The target is a FecR protein domain-containing protein from Synechocystis, possibly a single domain of it.

Target sequence: MITRSHLSNSQIRKILNLSLVGSAPLMALGWLVAPSQAQISQAVVQEILDGPQVYIEEIQAKVDDQAEFGQVIVTKESRAGILFNNGAAGRLSQNASVIVGQCVELERGKLLASGPVNGCMAGVSVAVTGTVYVMEKNEGQSGEIKVLEGAVLVSDPENPGQTTRVKAGEKVSVLEGILGSVIPMAPEELVALLSGSLFNGFSIPITPDGALQTMCSNLLPGLSCSTGGASYSPPIPIPSLPVSIPLPRFGF

Starting binder: FSEQYEFMRYLREFRKVIKALEKPKSKEAKKAEKKVRKFWKEIRKSRDIEEARKKYKFMKKLLKELK

Folding the sequences together gives this model.
């Protein structure tokens, strides 16, 4: 029992780290549990929308085809839903290119990621534990990271000890590894994203509760936006969300 | 997380070199492509950053010998 009159932040972190590690025998069991979180080794094309123009290594893909570690998935006029081997999900916009890897690298277009999927683009890396976020890559080494649920840590690989936290409802711009200020997404930007091509038409739902709560709070101040489910119906009509329609039907 | 980015950079560089070596029809370019493609497959399987660093350096040396 510690009766010290003050604990510094470093002592609190040390105590928390010891608690997270647990007893010595659990250290070995911890290794057995941890592999599922770190090991993206393949991605399966789960859905193909808007025509057949999805390719793995320049070969036209069909639903259930697999991209192995280090292979590239490209979309042209089509969109794709992807399932990673660790159970995480991804969605590619039209005109997108990603490399399957330990971080999924977005070379072009937009990637929606749900679950434990680290990302990289435009000279930064994005670390997650279980997040819904969007990477948007522009020409050159620029883009944006938009978080819809949970939070991400964004870092410049050349300064890995310096991370920027981006929370649900926020975004950050990137230019050649340099981050802009973290700012909130405008309410209309959230609506456009949630009703856009990364959400509309897919059969397997991704429901970013954090973004939905943020959108509700911004559009309807003072109302409770505490539901965490598809059955939530705002008591006041939202222009893009009719009151009688469950939120999962919103662009999903 | 910088190591994940570094690894992806090596994968991208290997791919770029392989594509470049596919264009020339010379015997030397085909031999080099085969060796670089072998390294690329090996680091994809191992996913080991130290192996990737070593094979990246060897690839650069191989490319200098072509010049």
């Amino acid at each position: 029992m510690i009766t010290r009159s003050h604990l510094s932040n470093s002592q609190i972190r040390k105590i928390l780290n010891l608690s997270l590690v647990g007893s010595a025998p659990l250290m070995a069991l911890g290794w057995l549990v941890a592999p599922s979180q770190a090991q993206i080794s393949q991605a399966v094309v789960q859905e193909i929308l808007d025509g057949p123009q999805v390719y793995i290594e320049e070969i036209q893909a069909k639903v259930d085809d697999q991209a192995e570690f280090g292979q590239v998935i490209v979309t042209k006029e089509s969109r794709a839903g992807i399932l990673f081997n660790n159970g995480a999900a991804g969605r590619l916009s039209q005109n997108a290119s990603v490399i399957v890897g330990q971080c999924v690298e977005l070379e072009r277009g937009k990637l929606l990621a749900s679950g434990p999927v680290n990302g990289c683009m435009a000279g930064v890396s994005v670390a997650v534990t279980g997040t819904v976020y969007v990477m948007e890559k522009n020409e050159g080494q620029s883009g944006e990271i938009k978080v819809l649920e949970g939070a991400v840590l964004v870092s410049d690989p050349e300064n890995p000890g310096q991370t920027t936290r981006v929370k649900a409802g926020e975004k950050v711009s990137v230019l050649e590894g340099i981050l802009g200020s973290v700012i909130p997404m405008a309410p209309e930007e959230l609506v456009a994203l949630l009703s856009g091509s990364l959400f509309n038409g897919f059969s397997i739902p991704i429901t970013p509760d954090g973004a939905l709560q943020t959108m509700c709070s911004n559009l309807l101040p003072g109302l409770s936006c505490s539901t965490g489910g598809a059955s939530y119906s705002p008591p006041i009509p939202i222009p893009s969300l009719p009151v009688s329609i469950p939120l999962p039907r919103f662009g999903f | 997380f910088s190591e994940q980015y570094e690894f992806m950079r090596y994968l991208r560089e290997f791919r770029k070199v392989i594509k470049a070596l596919e264009k020339p029809k010379s015997k030397e370019a085909k031999k080099a492509e085969k060796k670089v493609r072998k390294f690329w497959k090996e680091i994809r399987k191992s996913r080991d950053i130290e192996e990737a660093r070593k094979k990246y350096k060897f690839m650069k040396k191989l490319l200098k010998e072509l010049k």

All structures and outcomes here were predicted by a model, not measured, and real binding may differ.

## Trial 1: L11A and R12Q

The starting binder was the first baseline. In its first helix, L11 grazed target F69 and G70, and R12 formed a salt bridge with target E105. For L11A with R12Q, predicted binding was lower, and the baseline stayed. The variant had no reliable placement on the target. Glutamine lacks arginine's charge and alanine offers less nonpolar surface than leucine, so either could have been responsible.

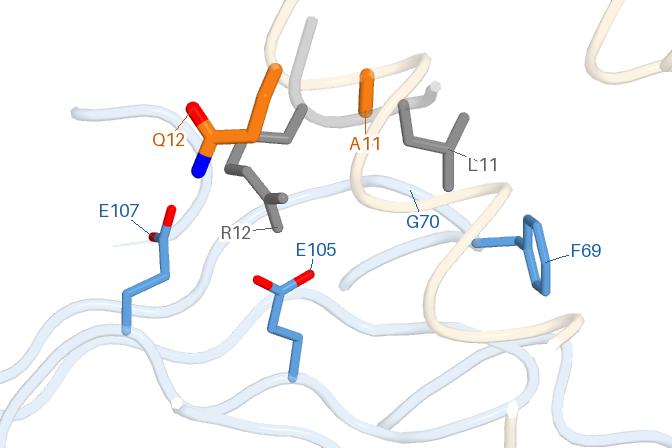
L11A and R12Q overlaid on the baseline pose near target F69, G70 and E105, with old side chains gray, new ones orange and target residues blue. Here and below, any dashes link polar atoms that lie close in one sampled model; the text counts only contacts that most of the models share.

## Trial 2: R47I

R47, in a binder loop, rested against target F69. Following R47I, modelled binding was reduced, and the edit was dropped. No dependable pose emerged. Although isoleucine is hydrophobic, its rigid, branched shape may suit this spot less than a long, flexible side chain with a polar tip.

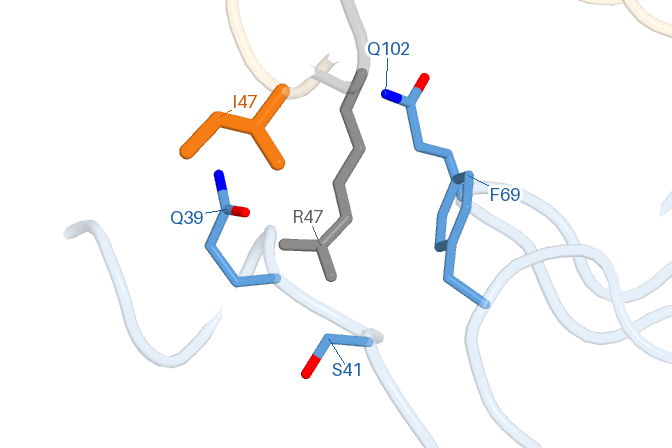
R47I overlaid on the baseline pose near target F69 and Q102.

## Trial 3: Y5V and F7N

In the first helix, Y5 lay against target C120, G123 and P157, and F7 against target F69. Carrying Y5V and F7N, the variant was a weaker predicted binder and was set aside. Its position on the target was uncertain. Both edits removed aromatic rings, probably sacrificing broad packing surfaces, but their effects could not be separated.

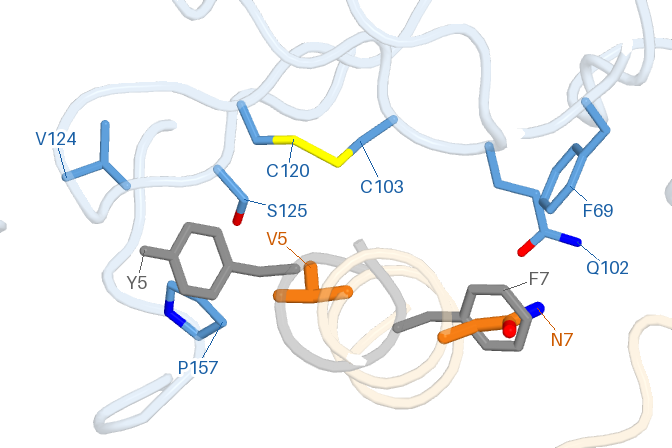
Y5V and F7N with target F69, C120 and P157.

## Trial 4: M8L and K19R

M8 nestled among target I99, G101, C103 and C120, while K19, farther along the same helix, paired with target E58. The computed effect of M8L with K19R was unfavorable for binding, so the baseline stood. The model could not settle on a pose. Arginine preserved the positive charge, which casts some suspicion on leucine's branching, though neither edit was tested alone.

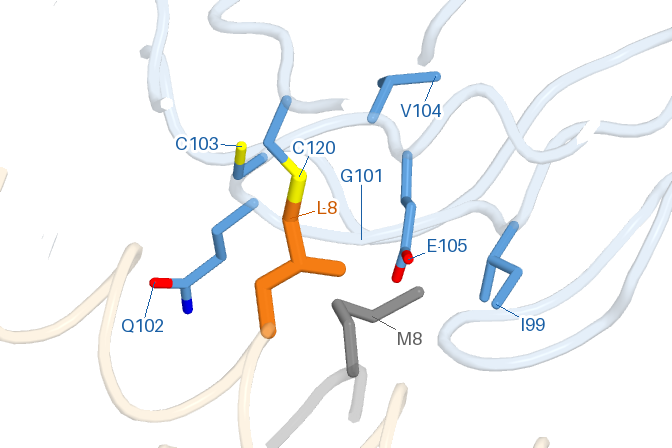
M8L with target I99, G101, C103 and C120.

## Trial 5: S2D and R47Q

S2, at the start of the first helix, touched target P157 and P160, and R47 leaned on target F69. Here S2D with R47Q raised predicted binding, and both entered the baseline.

D2 touched only P157. Q47 kept the F69 contact, and its backbone hydrogen-bonded to target Q102. That bond may have helped, as may aspartate's tendency to stabilize the beginning of a helix. Position 47 evidently did not require a positive charge.

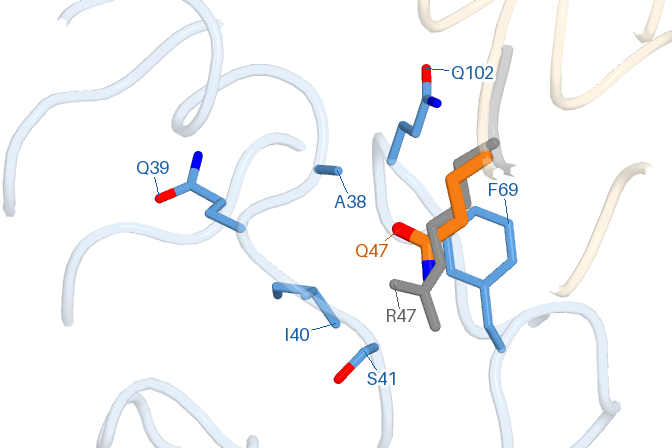
R47Q with target Q39, F69 and Q102.

## Trial 6: V17A, E22K, S26T and W40R

V17 and E22 in the first helix and S26 in the following loop had no lasting target contacts. W40, in the second helix, brushed target G70. For V17A, E22K, S26T and W40R together, expected binding was higher, and all four were carried forward.

K22 formed a salt bridge with target E58, while R40 formed one with target E57 and hydrogen-bonded to the G70 backbone. A17 and T26 made no steady contact. The pose also shifted: binder R15 left E57 for target S97 and E107, binder K19 came near the like-charged target R108, and binder Q4 and Y5 lost contact with target N118 and V124, respectively. Matching an acidic loop with positive charges is a plausible explanation, but no single edit can take the credit.

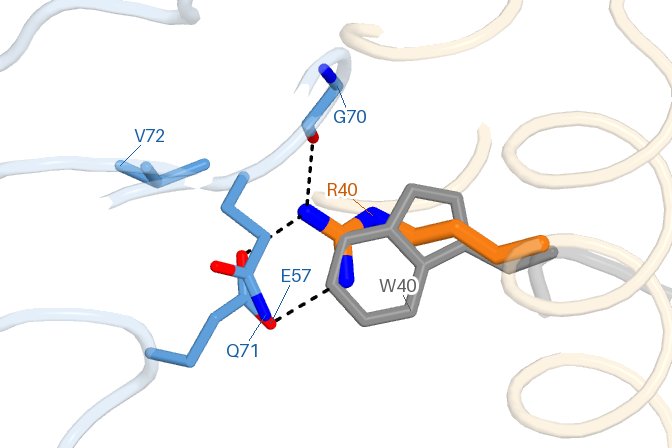
W40R with target E57 and G70, the old binder overlaid on the new pose.

## Trial 7: L11A and R12K

L11 now sat against target I99, and R12 lay along target E105 and E107, forming a salt bridge with E105. Following L11A and R12K, predicted binding was sharply reduced, and neither was kept. No convincing pose was found. Keeping the charge at position 12 was not enough: lysine may have lacked arginine's reach, or alanine may have left a gap beside I99.

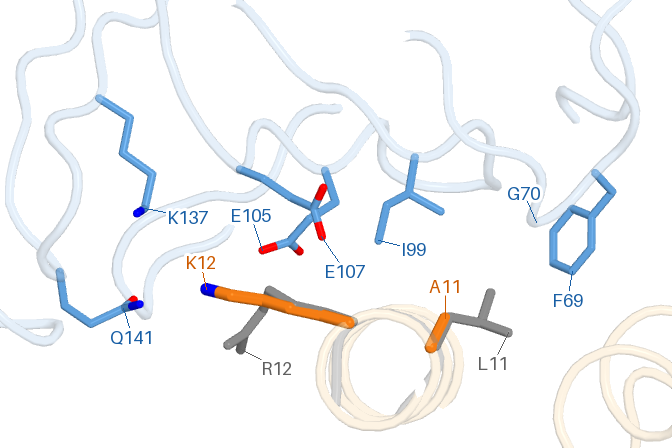
L11A and R12K overlaid on the baseline pose near target I99, E105 and E107.

## Trial 8: M8K and R12N

M8 still occupied the patch around target I99 and C103, and R12 still paired with target E105. With M8K and R12N, the variant was a much weaker binder in the model, and the baseline held. Its placement was unreliable. Lysine would bring charge into a largely nonpolar patch, while short, neutral asparagine could not replace the salt bridge.

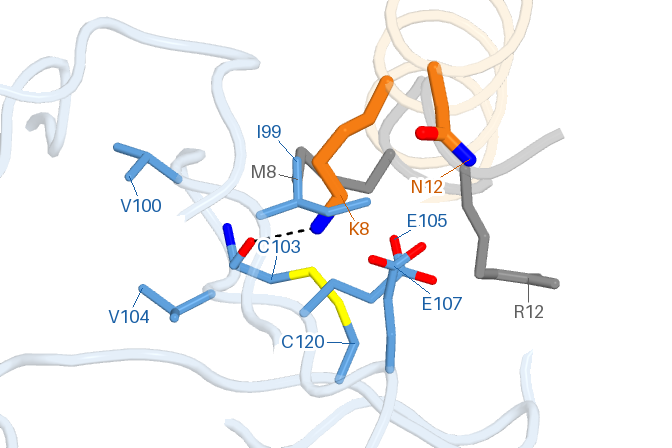
M8K and R12N with target I99, C103, E105 and E107.

## Trial 9: F1S and Q47I

The binder's terminal F1 touched target A127, and Q47 touched target F69. The predicted effect of F1S with Q47I was strongly unfavorable, and both were discarded. The model gave no trustworthy pose. Isoleucine at 47 had already fared poorly alone, making it a suspect, although losing the F1 ring may also have mattered.

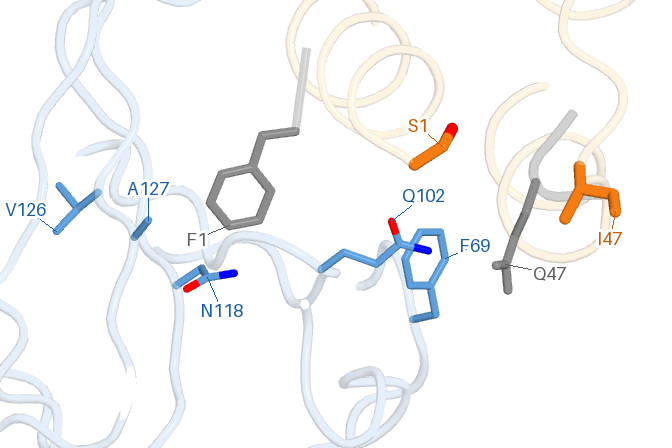
F1S and Q47I overlaid on the baseline pose near target F69, Q102 and A127.

## Trial 10: M8W

M8 contacted target I99, G101, C103 and C120. Here M8W greatly lowered computed binding, so methionine stayed. The variant had no well-defined pose, and this time the loss belonged to one edit. The patch probably accommodates a slender, flexible chain better than a bulky ring, which also fits the results with branched leucine and charged lysine.

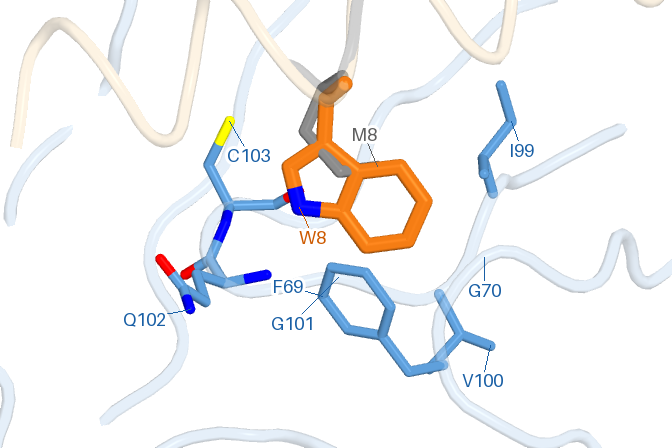
M8W overlaid on the baseline pose near target I99, G101 and C103.

## Trial 11: R15H

R15, midway along the first helix, lay against target V72 and E107, with a hydrogen bond to target S97 and a salt bridge to E107. For R15H, predicted binding was higher, and the variant became the baseline.

H15 kept the packing and hydrogen-bonded to E107. Elsewhere, binder R44 exchanged a hydrogen bond to the backbone of target F69 for packing against that residue. A compact polar ring may fit here better than arginine, even without the salt bridge.

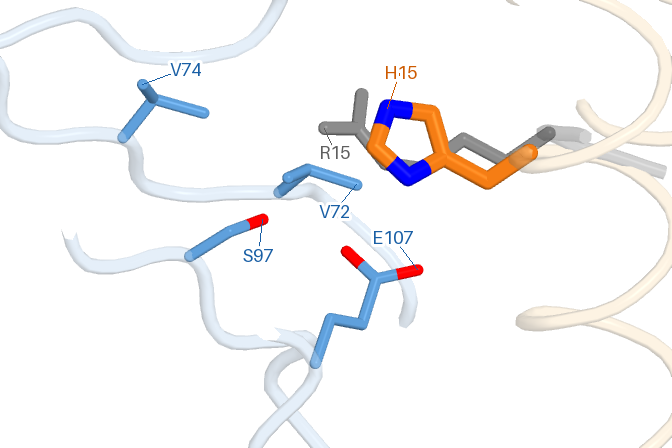
R15H with target V72, S97 and E107.

## Trial 12: H15Y and K22L

H15 met target V72 and E107, and K22 paired with target E58. Following H15Y and K22L, modelled binding was greatly reduced, and histidine and lysine were retained. The variant could not be placed with confidence. Leucine cannot form a salt bridge, and tyrosine may have been too large for histidine's spot; either could explain the drop.

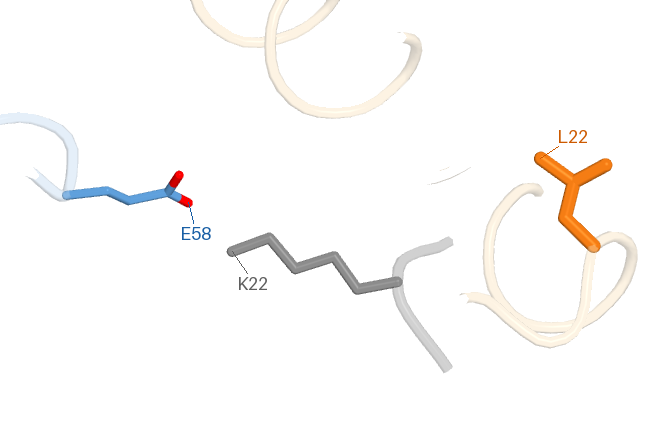
K22L overlaid on the baseline pose near target E58.

## Trial 13: F1A, Q4T, M8H and R12H

Binder F1 touched target A127, Q4 touched target Q102, M8 sat on the target's I99 patch, and R12 paired with target E105. With F1A, Q4T, M8H and R12H, the variant was a far weaker predicted binder and went no further. No credible pose remained. Smaller side chains at 1 and 4, a polar ring at 8 and a mostly neutral one at 12 could each have contributed.

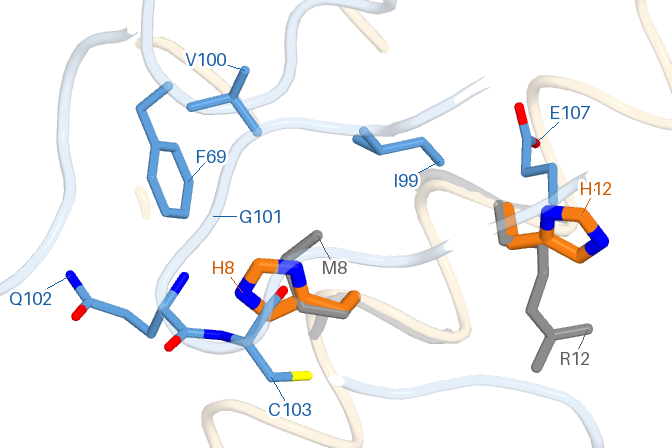
M8H and R12H overlaid on the baseline pose near target I99, C103 and E107.

## Trial 14: K19E and P24E

K19 sat near the positively charged target R108, while P24, in a binder loop, had no lasting contact. The computed effect of K19E with P24E was favorable for binding, and both joined the baseline.

E24 made no steady contact either, and E19 lay near the negatively charged target E58. One like-charge pairing had replaced another, so the contacts do not explain the gain.

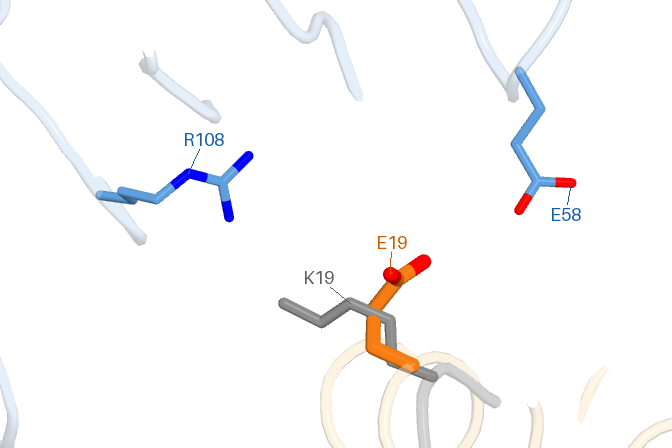
K19E with target E58 and R108.

## Trial 15: Q4A and L66F

Q4 rested on target Q102, while L66, in the third helix, had no regular target contact. Here Q4A with L66F lowered predicted binding substantially, and the baseline stayed. A4 still touched Q102 and F66 made no steady contact, leaving the loss unexplained by the contacts.

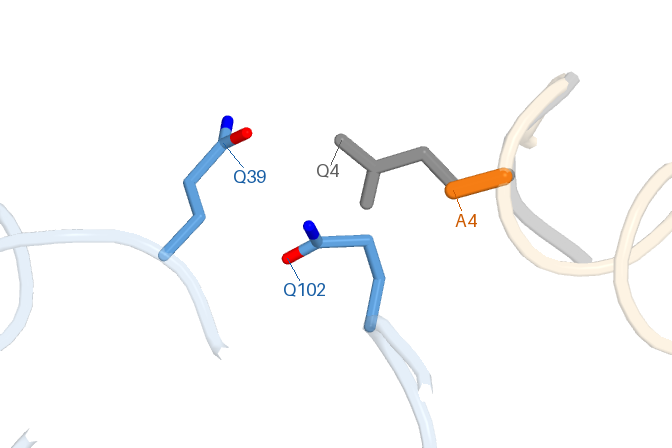
Q4A with target Q39 and Q102.

## The resulting binder

The best design was the variant from trial 14, carrying S2D, R15H, V17A, K19E, E22K, P24E, S26T, W40R and R47Q. It had a confidently modelled interface and was predicted to bind far better than the starting binder.

Final binder: FDEQYEFMRYLREFHKAIEALKKEKTKEAKKAEKKVRKFRKEIRKSQDIEEARKKYKFMKKLLKELK

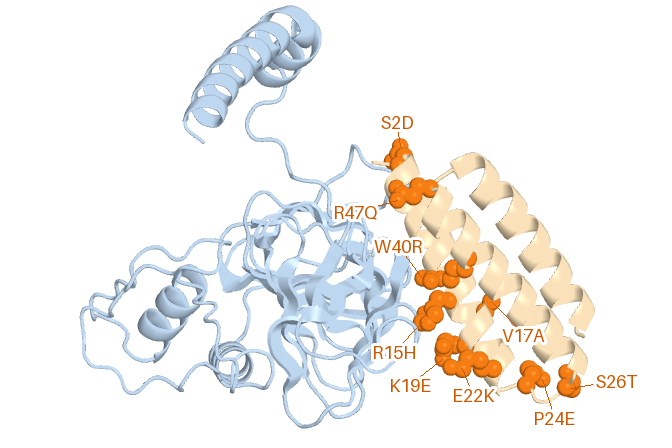
The final complex, with the target pale blue, the binder pale orange and side chains that differ from the start as orange spheres.

## What the target wants

Along the binder's first helix, the predictions favor slender, nonpolar M8 against target I99, G101 and C103, with L11 also on I99. Aromatic residues flanked them: F1 and Y5 near target P157, and F7 on target F69. They also favor R12 facing target E105 and compact H15 beside target V72 and E107.

The target's acidic residues appear to suit positive partners. In the final model, binder K22 and R37 paired with target E58, R40 with target E57, and R44 with target E68. At binder position 47, beside target F69, flexible, polar glutamine is the favored choice.

The predictions argue most directly against tryptophan at binder position 8 and isoleucine at 47, each tested alone. Other replacements of M8, shrinking Q4 or L11, replacing R12, and removing the aromatic rings or the K22 charge also look risky, but that evidence came only from combined edits.